Mutations in a nanobody designed against a RelE/ParE family toxin

The starting design is a 123-residue nanobody (VHH) that sets all three of its CDR loops against a largely helical, acidic face of a bacterial type II toxin-antitoxin system toxin of the RelE/ParE family. All structures and changes in binding described here come from calculation, not experiment.

Target sequence: MMASNLIWEEEAIDDRADYFEWLYQQNPKAAEDADQYIEDTVDLLIENPFLGKDSEIVSGVRVLIIKGLSLNVYYQEGHGTVKVLRVLHQSRNIAKLI

Starting nanobody: QVQLQESGGGLVQAGGSLRLSCTASGRTRSTKYIGWFRQAPGKDREFVAAIRWRGSSTDNAGSVKGRFTISRDNAKNTVYLQMNSLKPEDTAVYYCAALILGRPYIEELYEYWGQGTQVTVSS

Numbering is sequential along each chain rather than by an antibody scheme. In the nanobody's CDR1, Arg27 forms a salt bridge with target Asp14, Arg29 with Asp18 and Glu21, and Lys32 with Glu39, while also hydrogen bonding to Gln36. In CDR2, Arg52 pairs with target Asp35 and rests against Glu32, Arg54 pairs with Glu21 and lies on Phe20, and the Ser56 backbone and Ser57 hydrogen bond to Glu32. In CDR3, Leu101 lies against target Trp8 and Glu39, the Gly102 backbone hydrogen bonds to Glu39, and Arg103 pairs with Asp40.

Every mutation is in the nanobody. Each trial is compared with the parent sequence, meaning the best design up to that point.

Trial 1, Arg29Met/Leu101Arg, is predicted to be strongly deleterious. Methionine cannot replace the salt bridges from Arg29 to target Asp18 and Glu21, and arginine puts a charge where leucine met target Trp8. The variant has no reliable docked structure, so its new contacts are unknown.

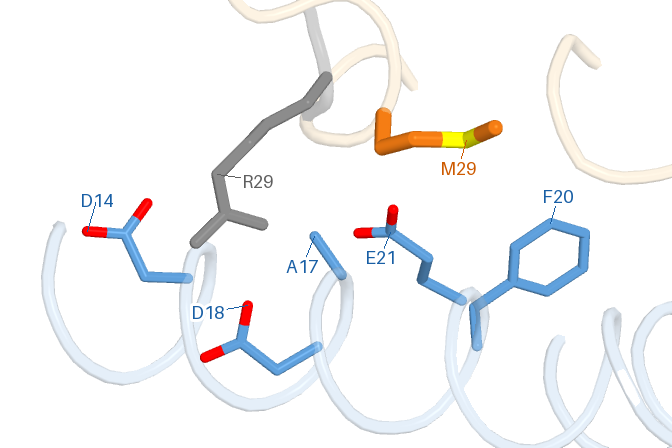
Arg29Met near target Asp18 and Glu21, with the old side chain in gray, the new one in orange and target residues in blue. Dashes in these pictures mark polar contacts in a single prediction; some don't hold up in repeat predictions, and the text doesn't count them.

In trial 2, Arg29Ser/Gly55Ala, predicted affinity is much lower. Serine is too short and neutral to stand in for Arg29, and alanine adds a methyl group where CDR2 only grazes target Tyr24 and Glu32. The binding mode becomes uncertain, plausibly because the salt bridges are gone.

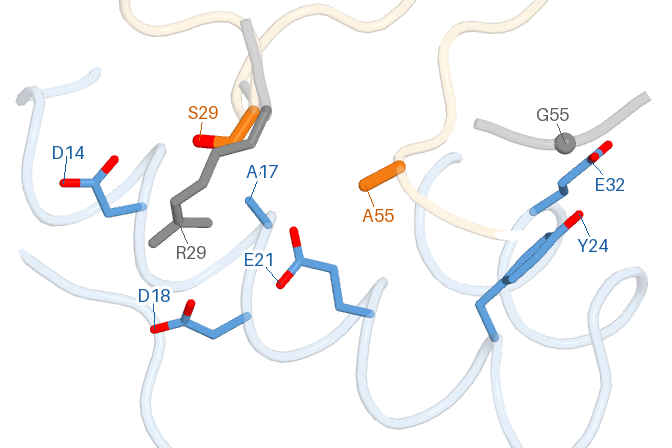
Arg29Ser/Gly55Ala overlaid on the parent's pose, near target Asp18, Glu21, Tyr24 and Glu32.

Trial 3, Arg54Met/Leu101Asn, is disfavored by the calculation. Methionine could in principle cover target Phe20 as Arg54 does, but cannot pair with Glu21, and asparagine offers Trp8 a polar amide in place of hydrocarbon. Without a dependable model, neither effect can be confirmed.

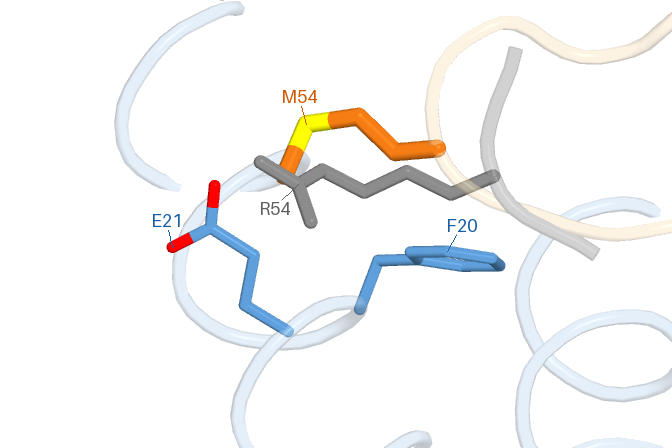
Arg54Met beside target Phe20 and Glu21.

With Arg27Asn/Arg52His/Arg54Gln in trial 4, predicted affinity decreases. Asn27 gives up the salt bridge to target Asp14 and only brushes Glu10. His52 lies against Phe20 and Glu32 but no longer pairs with Asp35, while Gln54 stays on Phe20 and reaches Glu21 through a neutral hydrogen bond. Polar contact and packing appear to be poor substitutes for positive charge on this acidic surface.

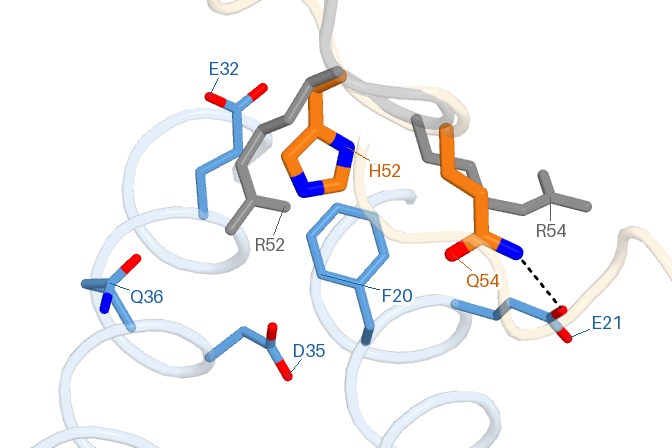
Arg52His and Arg54Gln near target Phe20, Glu21, Glu32 and Asp35.

Trial 5, Arg27Thr/Ser56Thr/Leu101Phe, is predicted to be deleterious. Thr27 lacks the charge that engaged target Asp14, Thr56 adds a methyl group beside the backbone bond to Glu32, and Phe101 brings a larger, rigid ring to the Trp8 site. The complex is too uncertain to show which change matters.

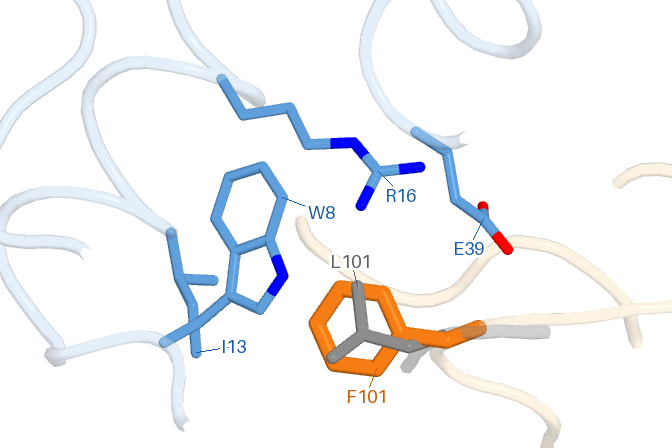
Leu101Phe near target Trp8, Ile13, Arg16 and Glu39.

For trial 6, Gly55Tyr/Gly102Glu, predicted affinity decreases sharply. Tyrosine adds considerable bulk near target Tyr24 and Glu32, and glutamate places a negative charge on the residue whose backbone binds target Glu39. No clear binding mode emerges; crowding, repulsion and lost glycine flexibility are all possible causes.

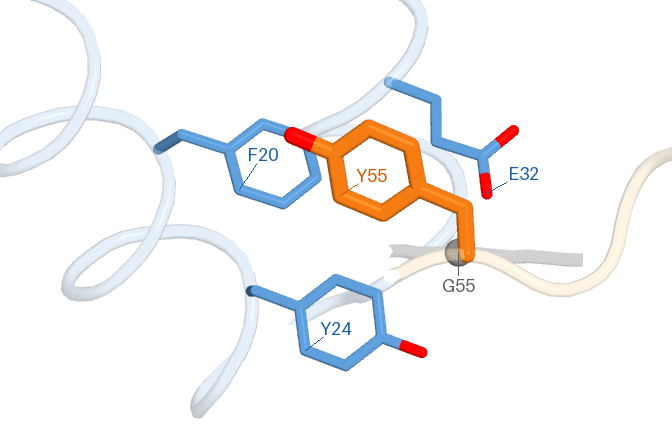
Gly55Tyr overlaid on the parent's pose, near target Phe20, Tyr24 and Glu32.

Trial 7, Arg54Lys/Ser57Ala/Gly102Asn, has lower predicted affinity. Asn102 keeps the backbone bond to target Glu39, adds hydrogen bonds to Asp35 and Glu39, and touches Gln36. However, nanobody Lys32 leaves Gln36 and Glu39 for Asp35, which Arg52 releases. Lys54 and Ala57 make no lasting contact, forfeiting the links to target Phe20, Glu21 and Glu32. The new bonds seem to come at the expense of the existing network.

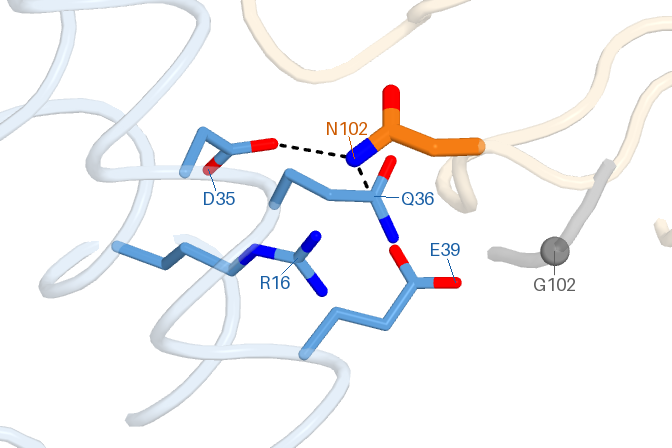
Gly102Asn among target Arg16, Asp35, Gln36 and Glu39.

Trial 8, Ser56Ile/Glu111Asp, is predicted to be beneficial. Ile56 retains the backbone bond to target Glu32 and adds nonpolar contact with Pro28. Nanobody Arg27 gains a salt bridge to Glu10, although Arg54 leaves Phe20. Position 111 stays clear of the target, making the added packing the likelier, though not isolated, explanation. Both mutations enter the parent sequence.

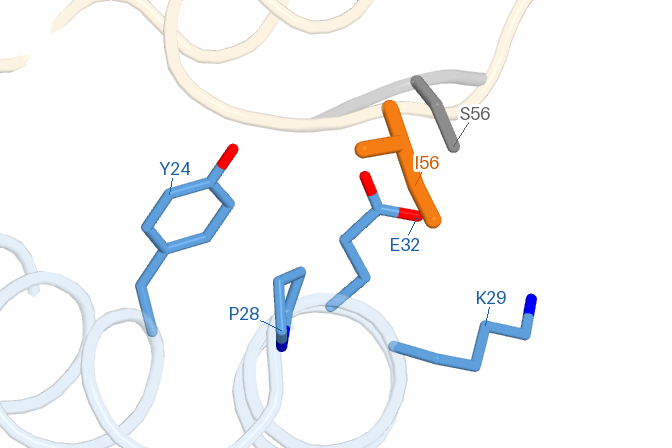
Ser56Ile near target Tyr24, Pro28, Lys29 and Glu32.

Trial 9, Ser57Met/Ile100Arg/Arg103Trp, is strongly disfavored by the calculation. It removes the hydroxyl that binds target Glu32, puts a charge where Ile100 rests on target Ile13, and ends the salt bridge to Asp40. Each change looks mismatched to its partner, and the variant cannot be placed reliably.

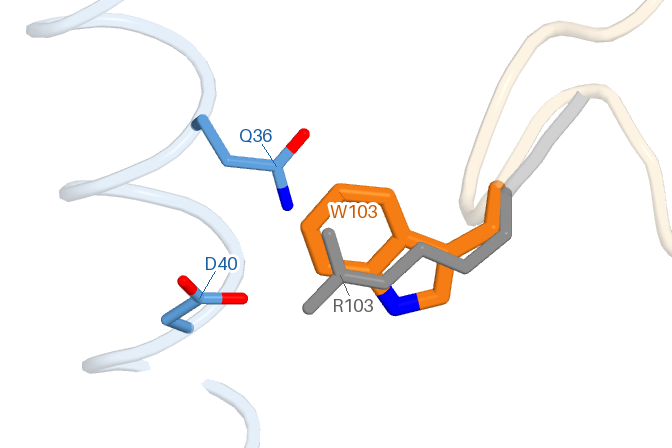
Arg103Trp overlaid on the parent's pose, beside target Gln36 and Asp40.

Predicted affinity is far lower in trial 10, Arg54Asn/Ser57Gly/Leu101Ile. CDR2 loses the charge paired with target Glu21 and the hydroxyl bound to Glu32, while position 101 stays hydrophobic but changes shape beside Trp8. With the docking unresolved, the loss cannot be assigned to isoleucine or to either CDR2 change.

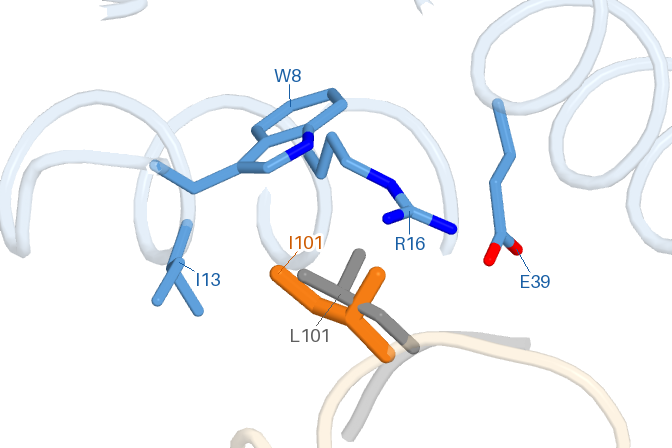
Leu101Ile near target Trp8, Ile13, Arg16 and Glu39.

Trial 11, Ser30Arg/Leu101Ser, lowers predicted affinity. Where Ser30 only skimmed target Ile13 and Ala17, arginine lies against Glu10 and Ile13 and forms salt bridges to Glu10 and Asp14. Nanobody Arg27 loses its own bridge to Asp14, so the new charge partly takes over an existing role. Ser101 hydrogen bonds to Glu39 but abandons Trp8, a loss of nonpolar contact that may outweigh the gains.

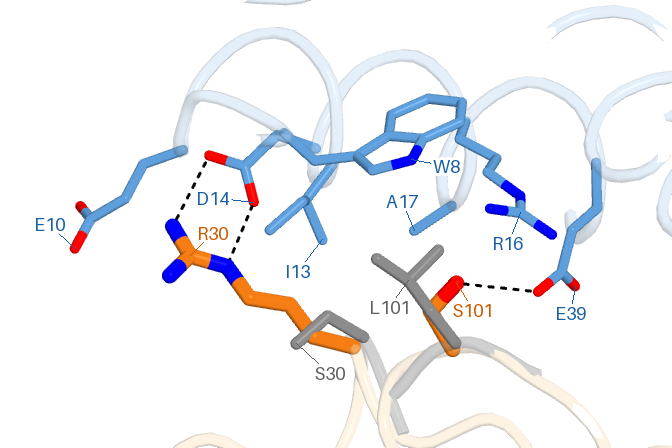
Ser30Arg/Leu101Ser near target Trp8, Glu10, Ile13, Asp14 and Glu39.

In trial 12, Arg29Leu/Leu101Asn, predicted affinity falls steeply. In this parent Arg29 reaches target Asp14 as well as Asp18 and Glu21, and leucine can pair with none of them. Asparagine again makes the Trp8 contact position polar, and no trustworthy complex results.

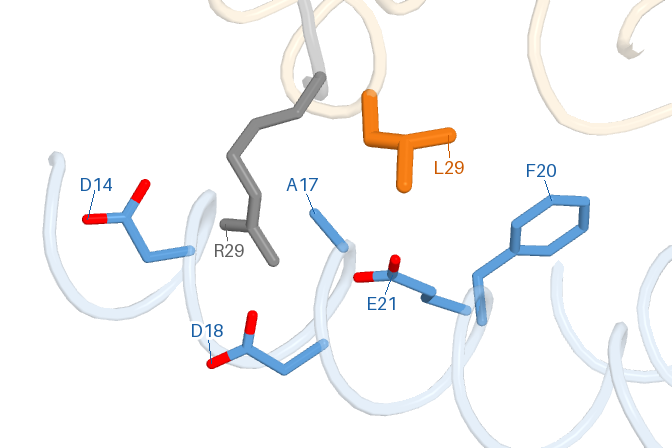
Arg29Leu facing target Asp14, Ala17, Asp18, Phe20 and Glu21.

In trial 13, Ser30Ala/Glu108Ser, predicted affinity increases. Ala30 touches target Ile13 only lightly, much as serine did, and position 108 in CDR3 makes no persistent contact before or after. The contacts do not explain the gain, although removing a negative charge may help against an acidic target. This variant becomes the parent sequence.

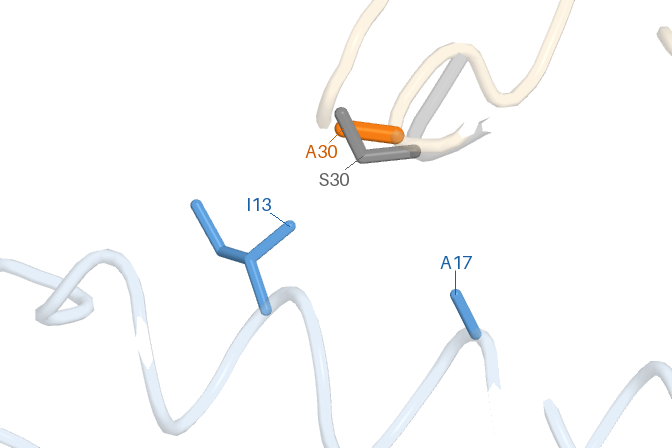
Ser30Ala beside target Ile13 and Ala17.

Trial 14, Ile56Ser/Ile106Thr/Leu109Glu, is predicted to be deleterious. Ser56 keeps the backbone bond to target Glu32 but loses the packing that Ile56 makes with Tyr24 and Pro28 in this parent. Nanobody Ser57 loses its backbone bond to Glu32 and Arg103 leaves Gln36, while Ile100 gains a backbone bond to target Arg16. Positions 106 and 109 remain outside the interface. The result supports a role for Ile56, though the added negative charge could also contribute.

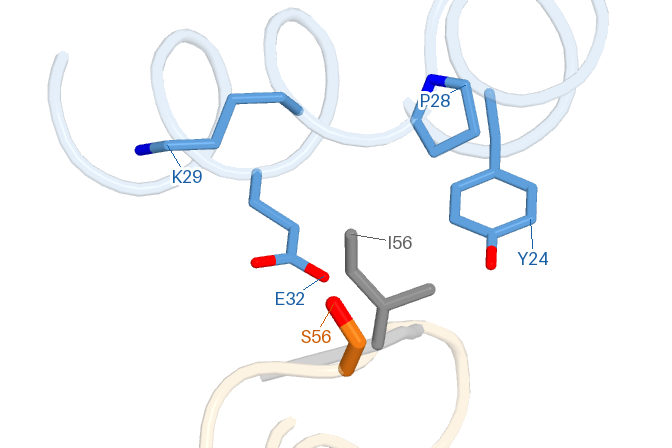
Ile56Ser near target Tyr24, Pro28, Lys29 and Glu32.

Trial 15, Arg29Lys/Arg52Pro/Ser57Gln, gives much lower predicted affinity. Lysine keeps the charge facing target Asp18 and Glu21 but lacks arginine's broad hydrogen-bonding group. Proline removes the salt bridge to Asp35 and may distort CDR2, and glutamine lengthens the side chain that binds Glu32. The binding mode is undefined, and whether lysine alone would be tolerated remains open.

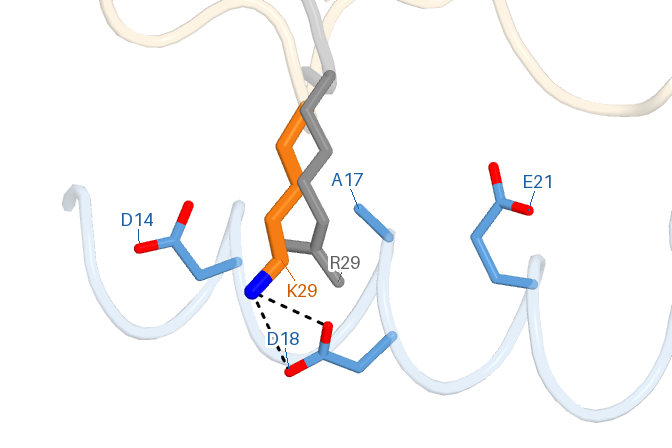
Arg29Lys facing target Asp14, Ala17, Asp18 and Glu21.

Trial 16, Ile56Met/Ser57Ala, is disfavored by the calculation. Met56 keeps the backbone bond to target Glu32 but does not settle on Tyr24 and Pro28, and Ala57 loses its hydrogen bonds to Glu32. Nanobody Arg54 regains a salt bridge to Glu21, while Leu101 and Arg103 lose packing with Glu39 and Gln36, respectively. Hydrophobicity at position 56 may not suffice without isoleucine's compact, branched shape, although the missing hydroxyl could equally account for the result.

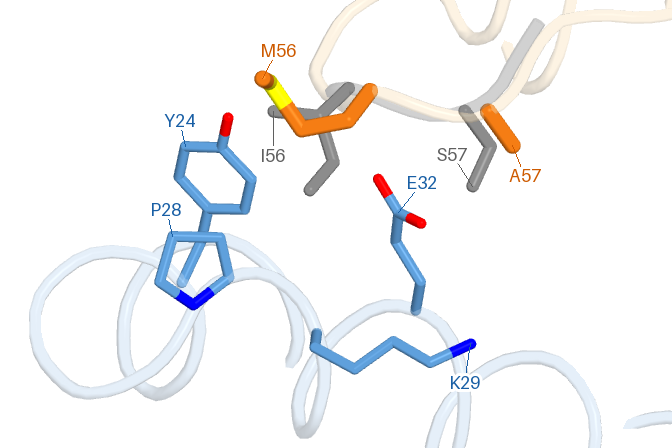
Ile56Met/Ser57Ala near target Tyr24, Pro28, Lys29 and Glu32.

With Leu101Val/Ile106Arg/Leu109Ser in trial 17, predicted affinity is higher. The smaller valine preserves the contacts with target Trp8 and Glu39, and nanobody Arg103 loses its packing against Gln36. Arg106 and Ser109, like the residues they replace, do not engage the target. No new contact accounts for the gain, which might reflect added positive charge or a better-seated CDR3. All three mutations are retained.

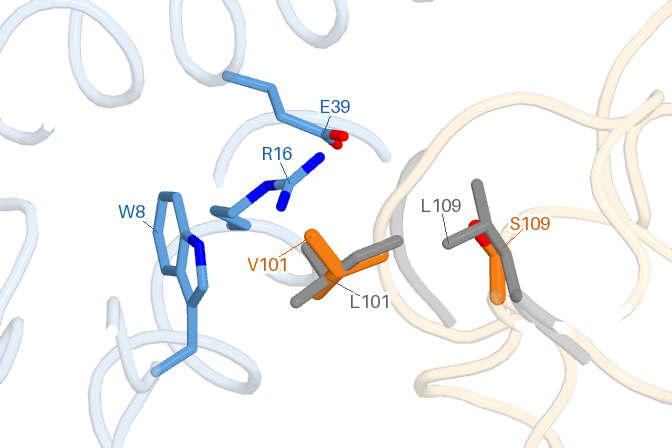
Leu101Val and Leu109Ser, shown with target Trp8, Arg16 and Glu39.

The best design overall is that of trial 17, Ser30Ala/Ser56Ile/Leu101Val/Ile106Arg/Glu108Ser/Leu109Ser/Glu111Asp relative to the start. Its predicted affinity is much higher than that of the starting design, and its interface is modelled with confidence.

Final nanobody: QVQLQESGGGLVQAGGSLRLSCTASGRTRATKYIGWFRQAPGKDREFVAAIRWRGISTDNAGSVKGRFTISRDNAKNTVYLQMNSLKPEDTAVYYCAALIVGRPYRESSYDYWGQGTQVTVSS

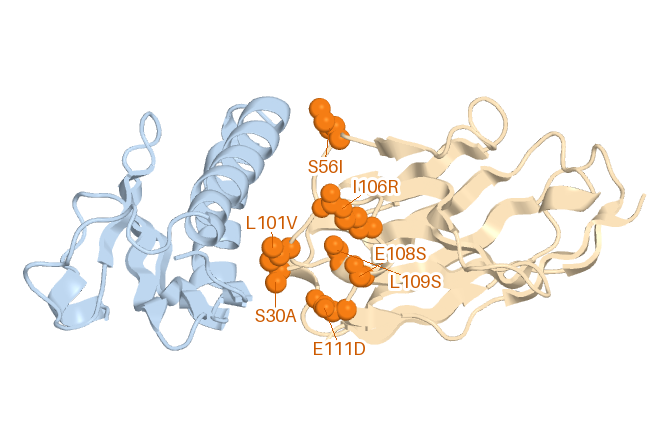
The final complex, with the target in pale blue, the nanobody in pale orange and side chains that differ from the start as orange spheres.

Against this target, the predictions favor positive side chains matched to the acidic face: nanobody Arg27 with target Asp14, Arg29 with Asp18 and Glu21, Lys32 with Glu39 (despite the nearby target Arg16), Arg52 with Asp35, and Arg103 with Asp40. Every variant lacking Arg29 is strongly disfavored, although each carries other mutations. Replacements of Arg54 also appear only in disfavored variants, but it makes no steady contact in the final model.

Between these charges, the predictions favor small residues and aliphatic packing. Nanobody Ser57 and the backbone of position 56 hold target Glu32, and the Gly102 backbone holds Glu39. Ile100 covers target Ile13, and valine or leucine at 101 covers Trp8. Isoleucine is preferred at 56, though its packing on Tyr24 and Pro28 does not persist in the final model. With the caveat that no mutation is tested alone, the calculations argue against removing interface arginines or the Ser57 hydroxyl, enlarging Gly55 or Gly102, placing polar, charged or aromatic residues at 101, and adding negative charge to CDR3.